# An antibody Fv against the RskA C-terminal domain

Our target is the anti-sigma K factor RskA C-terminal domain-containing protein from Cereibacter changlensis, possibly just one domain of it: MAVEPRPAAPALTATLSATAEPLTFAASYDAATEELTVTHTAGPNPGADSSYELWVIVGAGAPASLGLIDAQTVTRNLPALTPGATLAVSREPLGGSPDGAPTEVLVSGVVTSS

Our starting binder is an antibody Fv: VH: EVQLVESGGGLIQPGGSLRLSCVVSGFTIRKYLMSWIRQAPGKGLEWVSVIGDPPLIHYADSVKGRFTISRDSSQNTLYLQMNSLRAEDTAVYYCARLDPEKPAWGQGTLVTVSS VL: DIQMTQSPSPLSASVGDRVTITCQASQDIYKYLNWYQQKPGKAPKLLIHDATTLQAGVPSRFSGSGSGTDFTFTISSLQPEDIATYYCQQGSELQLTFGGGTKVEIK

Predicted complex (target, then binder):
Amino acid sequence: MAVEPRPAAPALTATLSATAEPLTFAASYDAATEELTVTHTAGPNPGADSSYELWVIVGAGAPASLGLIDAQTVTRNLPALTPGATLAVSREPLGGSPDGAPTEVLVSGVVTSS
Amino acid sequence: EVQLVESGGGLIQPGGSLRLSCVVSGFTIRKYLMSWIRQAPGKGLEWVSVIGDPPLIHYADSVKGRFTISRDSSQNTLYLQMNSLRAEDTAVYYCARLDPEKPAWGQGTLVTVSS
Amino acid sequence: DIQMTQSPSPLSASVGDRVTITCQASQDIYKYLNWYQQKPGKAPKLLIHDATTLQAGVPSRFSGSGSGTDFTFTISSLQPEDIATYYCQQGSELQLTFGGGTKVEIK
């Protein structure tokens, strides 16, 4: 009998969107593996001279980069994500934010228990 | 040196409007989430609103629809437009960066809503 | 909204006493709990962030503990200058909330 990694807690999810914005992403988080998966679900890819970058914001803290979204689905190790955190995607120059802060946030969503 | 200086408080009748300003020096407000917090006389702290880039704008339920947070990055200034003021809006209003790695608060400006 | 329930309020203690203030969140906020000190006529001052991390320059008699939903703030030996109101604040979501406050008085 194979033992799968355990979903010990409810999965955490977020839908990253904004009013009248065609761009959306779906996020899911597995607390047991501490992995965040983000999927580009609708809207355009970034232009040839730009990037989408993923950020986590805890409370009113500074946004912390989780790297570029350079595929339809990306997975990132993220310790200790909790309900109430905010995920956001920004448009950036090629290669990402030049100064460690988002240049233009396009969409965001709050992490909730599913 | 970080400074946040609120202004625009005063006495206003119920139903009136005020705009609070918070002039910031020592950091660029566009790079941070900025908040308004209020404290009624003798009462606890109440978060009012936060602003980042547009999808990152939120309000407390008690002020939603009446208050509008905004910022002018060229003047490094945070604003709170308060409309349809009520007696329960009477408070000292603080602007703040609530980032726990870099906390910063203004001195507050008093808003009194009274007949 | 995440509700923050803080107790006791108020609290009286003697100089040198160990003071304990508790804070309970209505949902799991992991370690994202901050403690503020406010003296009359002054803006709040952050003492502790992420439940246990002291801000620079904060005396070591201040400490915090807890995770999840239950948090504790402790002054190991109360000093006269510690007379203030103390607030917990959840730092998990953008829609921030504060506890009701605990006014600490010398008796």

Every structure and binding outcome here is a computational prediction, and none comes from an assay. Binder residues carry H: for the heavy chain or L: for the light chain, while target residues have no prefix. Numbering runs sequentially along each chain, without an antibody scheme.

The site combines strands and loops, mainly I57 to P63, A80 to A88, and D99 to S108. At the start, CDR-H2 lies against the strand around V105. CDR-L3 and CDR-H3 make backbone hydrogen bonds with G59 and A60 respectively, and CDR-L1 rests its tyrosines on V58, A80 and T82. We build each mutant on the best design so far, the baseline, and compare the two.

## The V105 strand

We begin with H:L33I in CDR-H1 and H:D53R in CDR-H2. This mutant's predicted affinity seems lower than the baseline's. Isoleucine touches A60 just as leucine does. Arginine still lies against V105, but loses the hydrogen bond that aspartate makes to its backbone. That loss is a plausible cause, although we cannot separate the substitutions here.

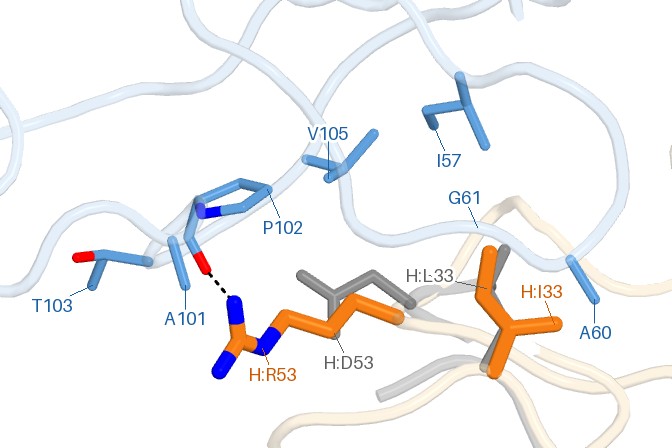
H:L33I and H:D53R near A60 and V105, with old side chains gray, new ones orange and target residues blue. The close-ups each come from a single predicted structure, whose polar contacts are dashed; the text goes by what most predictions agree on, which may be fewer bonds.

Under H:D53E alone, computed affinity holds about steady, and the baseline stays. Glutamate keeps the charge and the V105 contact, while the hydrogen bond disappears and H:P55 leaves V107. So that bond appears dispensable, at least while the side chain remains acidic.

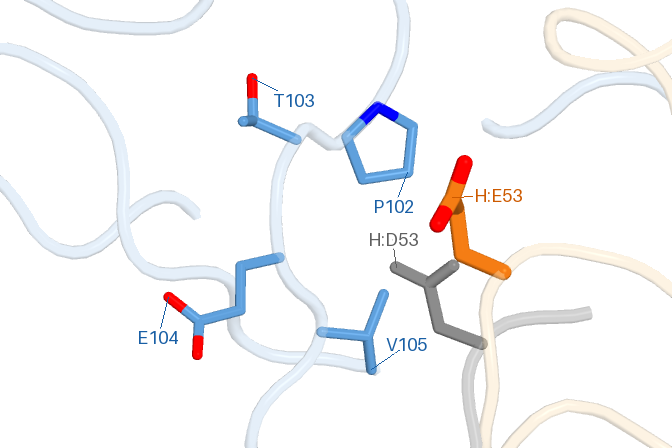
H:D53E beside P102, T103, E104 and V105.

## CDR-L3 and the G59 loop

Next comes L:S92R in CDR-L3, and the predicted verdict is strongly detrimental. Serine pairs its backbone with that of G59 and also hydrogen bonds to the P83 backbone. With arginine, the binder cannot be placed reliably. We have no new contacts to read, but a long, charged side chain may fit poorly between these loops.

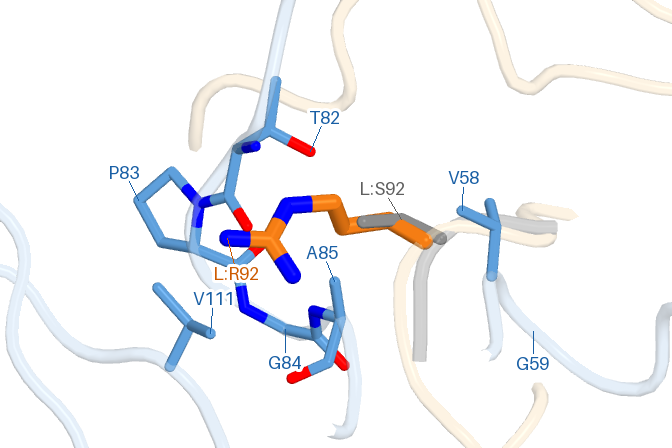
L:S92R laid onto the earlier pose, near G59, P83 and G84.

Following L:S92M with L:E93Q, the Fv is expected to bind more weakly. Methionine keeps the G59 backbone bond but trades the hydrogen bond to P83 for packing against P83 and G84. Glutamine touches G84 as glutamate does. The visible change is at L:92, though either substitution could contribute.

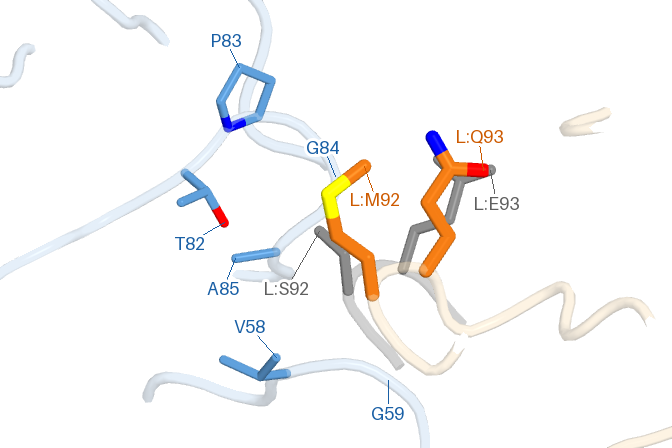
L:S92M and L:E93Q beside G59, P83 and G84.

In simulations of the complex, the mutant with L:G91A and L:L94Q is predicted to bind more favorably, and it becomes the baseline. The contacts do not explain why. Alanine gives up glycine's backbone bond to G59 and only grazes V58 and G59. Where leucine rests on T86, glutamine brushes I57, G59 and T86. CDR-H2 also loses contacts with V105 and V107, including the H:D53 hydrogen bond. We carry both substitutions forward without knowing which helps.

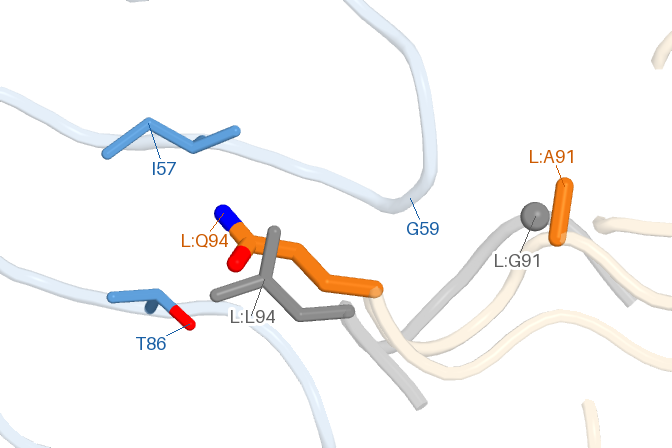
L:G91A and L:L94Q near I57, G59 and T86.

Now we combine L:S92D with L:L96R, and modelled affinity appears far lower. In the baseline, serine lightly touches G59 and P83 to A85, and leucine skims G59 and A60. The mutant sits differently, with aspartate just reaching G47 and A48, and arginine meeting A48 and forming a salt bridge with D49. Perhaps the original, uncharged patch accommodates these charges poorly.

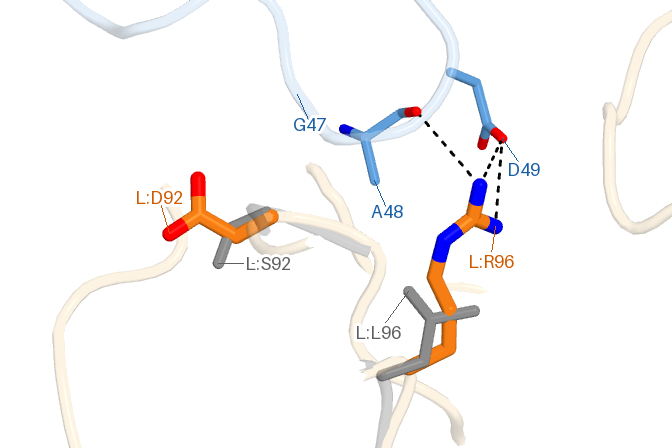
L:S92D and L:L96R near G47, A48 and D49, with the old binder laid onto the new pose.

## The surrounding loops

Under H:K31N in CDR-H1, predicted affinity goes down. Lysine lies against the target's D99 and A101, which the shorter asparagine hardly reaches. Its neighbor H:R30 loses a salt bridge to that same aspartate and moves its hydrogen bond from the P102 backbone to that of T103. Although L:A91 gains a backbone bond to G59, the result suggests that length and positive charge suit this acidic edge.

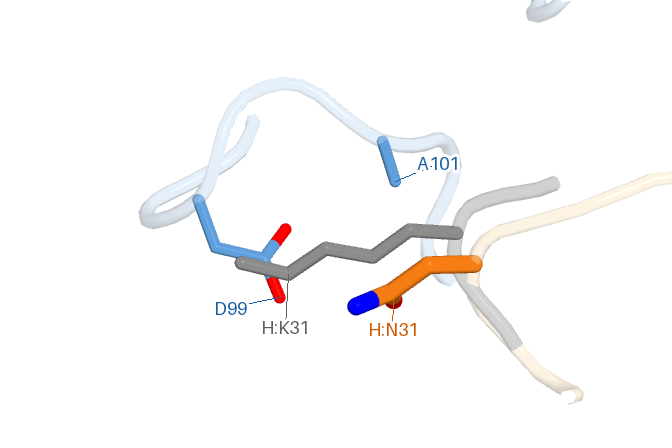
H:K31N beside the target's D99 and A101.

We pair H:L56F in CDR-H2 with L:Y32L in CDR-L1, and the computed verdict is severely detrimental. In the baseline, H:L56 has glancing contact with I57, T86 and S108, while L:Y32 rests against V58 and T82. The mutant yields no trustworthy arrangement of the complex. Crowding by phenylalanine, loss of the tyrosine's broad ring, or both could be responsible.

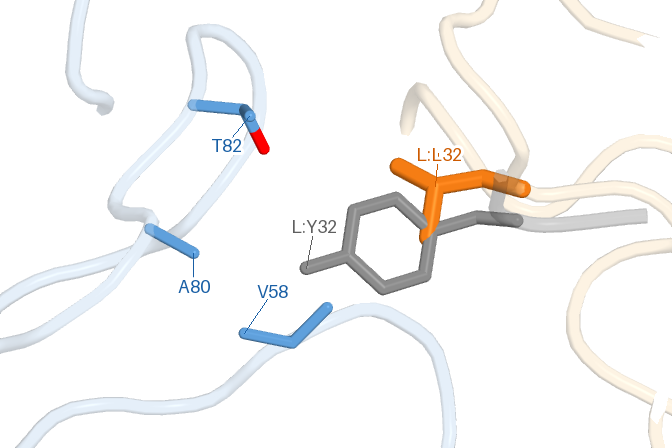
L:Y32L laid onto the earlier pose, near V58, A80 and T82.

Following H:D99Y in CDR-H3, the Fv is predicted to bind far more weakly. Aspartate sits against G61. Tyrosine instead meets H40, N45 and Q72 in a different pose, hydrogen bonding to N45. I would infer that a large ring is hard to accommodate beside G61.

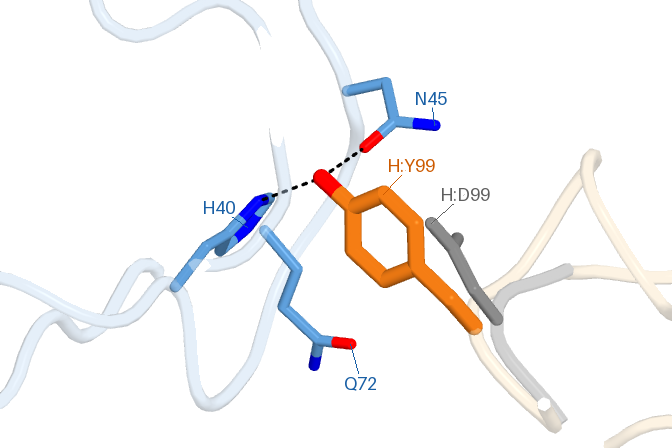
H:D99Y near H40, N45 and Q72, with the old binder laid onto the new pose.

## The surface around I57 and V105

In simulations, the H:L33M mutant is predicted to bind more favorably than the baseline, so we keep it. Leucine at this CDR-H1 position contacts A60, whereas methionine reaches I57 on the adjoining strand. Its flexible, unbranched chain probably gives better access to that hydrophobic side chain.

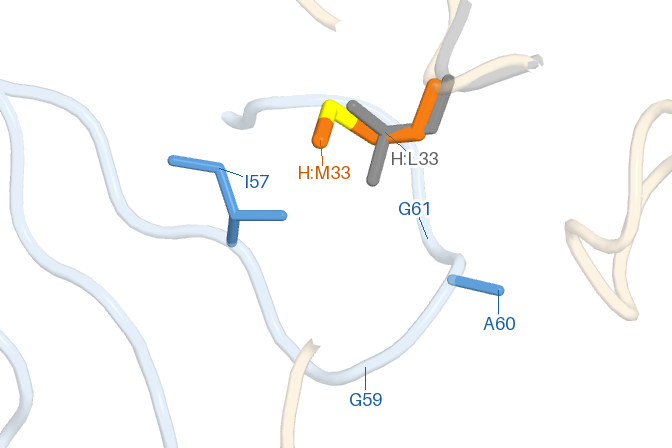
H:L33M near I57, G59, A60 and G61.

With H:P55V in CDR-H2, predicted affinity seems higher, and this too joins the baseline. Proline at this stage touches V105, while valine spans V105 and V107. A branched hydrophobic residue plausibly suits these valines, though removing proline may also relax the loop.

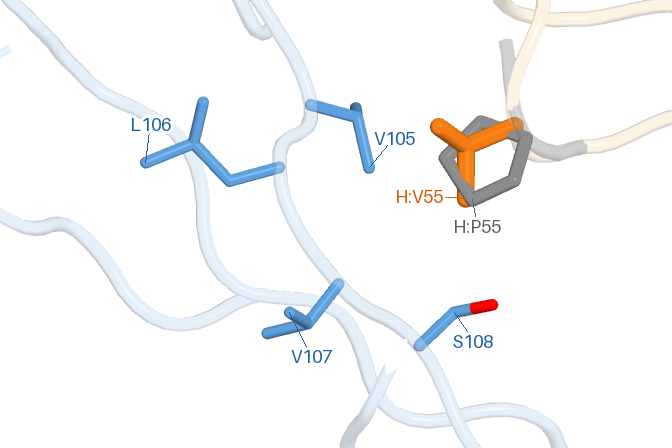
H:P55V along V105, L106, V107 and S108.

Under H:L56I, next door, modelled affinity is essentially unchanged, and we retain leucine. Isoleucine keeps the V105 contact and adds S108. Elsewhere, L:Q94 gains hydrogen bonds to the I57 and G59 backbones, while H:M33 loses a contact with P63. Either isomer appears to serve.

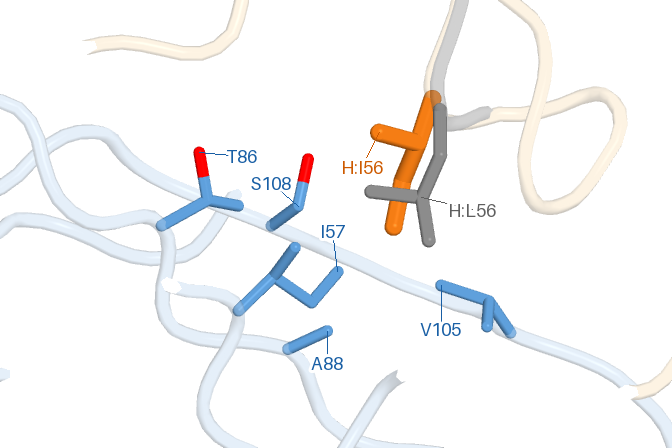
H:L56I near I57, V105 and S108.

For H:L56I together with L:E93I in CDR-L3, the predicted verdict is roughly neutral, and the baseline stands. H:I56 again meets V105 and S108, and L:I93 touches G84 as glutamate does. L:Q94 gains a hydrogen bond to G59 and L:L96 meets A60, but H:M33 leaves P63 and H:D99 loses its backbone bond to A60. The charge at L:93 seems to matter little.

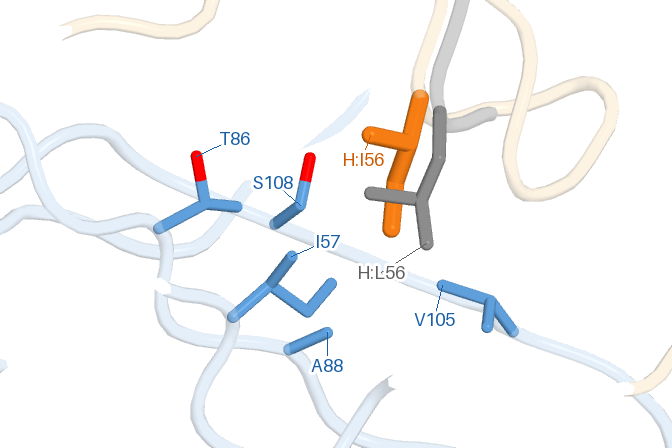
H:L56I with T86, A88, V105 and S108.

## Beside P83 and P102

Following L:S92L, the Fv is expected to bind more weakly. Serine in this baseline only brushes P83, G84 and A85. Leucine settles against P83 and G84 and makes a backbone bond with G59. Across the interface, however, H:D99 loses its bond to A60, and H:M33 exchanges P63 for A60. Added bulk here may disturb how the heavy chain sits, consistent with the poorer predictions for every mutant that enlarges this serine.

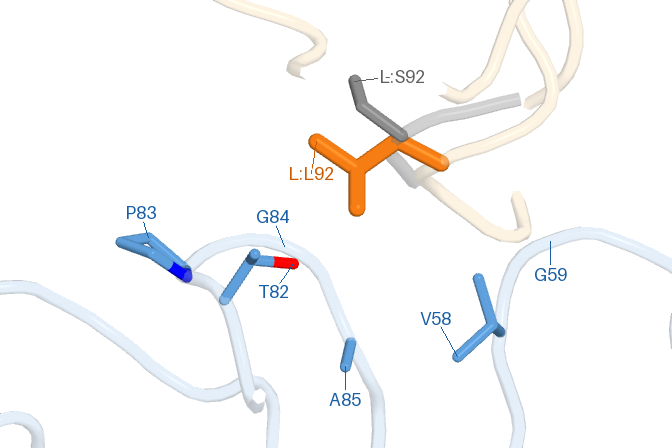
L:S92L beside G59, P83, G84 and A85.

In simulations, the mutant with H:D53R on its own is predicted to bind far less favorably. The baseline's aspartate again touches V105 and hydrogen bonds to its backbone, whereas the mutant finds no dependable binding position. Since glutamate is tolerated earlier without that bond, arginine's positive charge or bulk is the likelier problem.

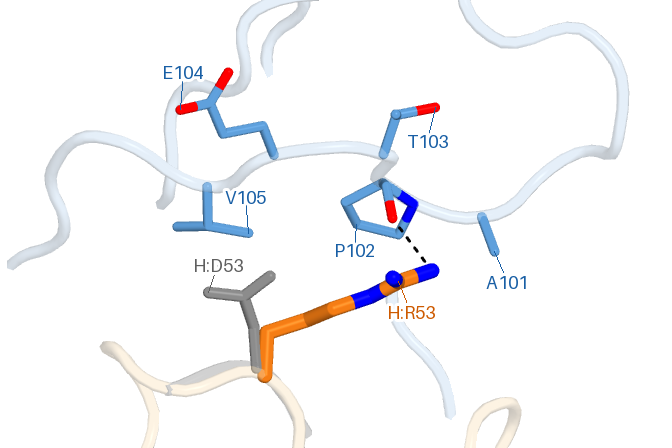
H:D53R laid onto the earlier pose, near P102, E104 and V105.

With H:G52F in CDR-H2, computed affinity looks about the same, so glycine stays. Glycine has no lasting target contact, while phenylalanine reaches P63, P102 and V105. H:V55 also gains A18, and H:M33 and L:L96 gain A60. Against that, H:Y32 leaves A62, H:M33 leaves P63, and the H:D99 backbone bond to A60 disappears. The gains and losses may cancel.

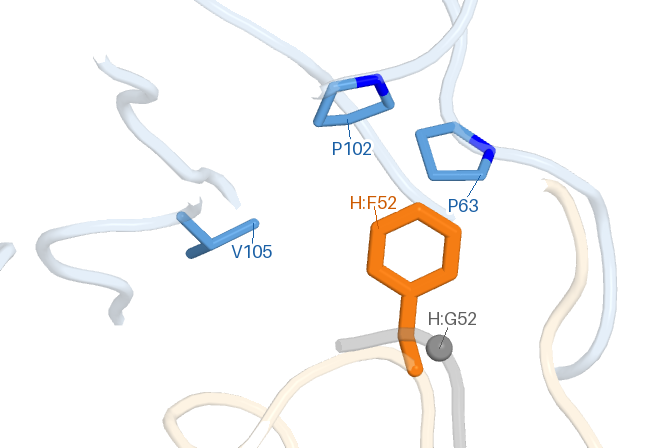
H:G52F near P63, P102 and V105.

## The whole interface

The best design carries H:L33M, H:P55V, L:G91A and L:L94Q. It is predicted to bind far better than the start, and its interface is modelled with confidence.

Here is its sequence: VH: EVQLVESGGGLIQPGGSLRLSCVVSGFTIRKYMMSWIRQAPGKGLEWVSVIGDPVLIHYADSVKGRFTISRDSSQNTLYLQMNSLRAEDTAVYYCARLDPEKPAWGQGTLVTVSS VL: DIQMTQSPSPLSASVGDRVTITCQASQDIYKYLNWYQQKPGKAPKLLIHDATTLQAGVPSRFSGSGSGTDFTFTISSLQPEDIATYYCQQASEQQLTFGGGTKVEIK

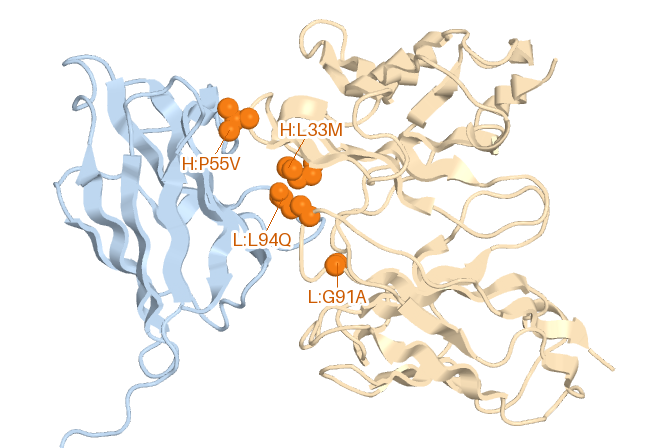
The final complex, with the target pale blue, the binder pale orange and side chains that differ from the start as orange spheres.

So what does this target want? Along its strands, the predictions favor hydrophobic side chains of the appropriate shape: methionine at H:33 against I57 and P63, valine at H:55 across V105 and V107, and leucine or isoleucine at H:56. Beside them, they favor an acidic residue at H:53, with the basic H:R30 and H:K31 facing the target's D99.

Around the G59 loop, they favor keeping H:D99 and the small L:S92. They also favor L:A91 and L:Q94 as a pair, with the glutamine finally touching I57 and hydrogen bonding to T86. L:Y30 and L:Y32 cover V58, T82 and P83, though neither is tested alone.

The predictions argue against arginine at H:53, asparagine at H:31, tyrosine at H:99 and larger residues at L:92, and against combining L:S92D with L:L96R or H:L56F with L:Y32L. Extra contact alone, as at H:52, need not improve predicted binding, so check what each substitution costs elsewhere in the interface.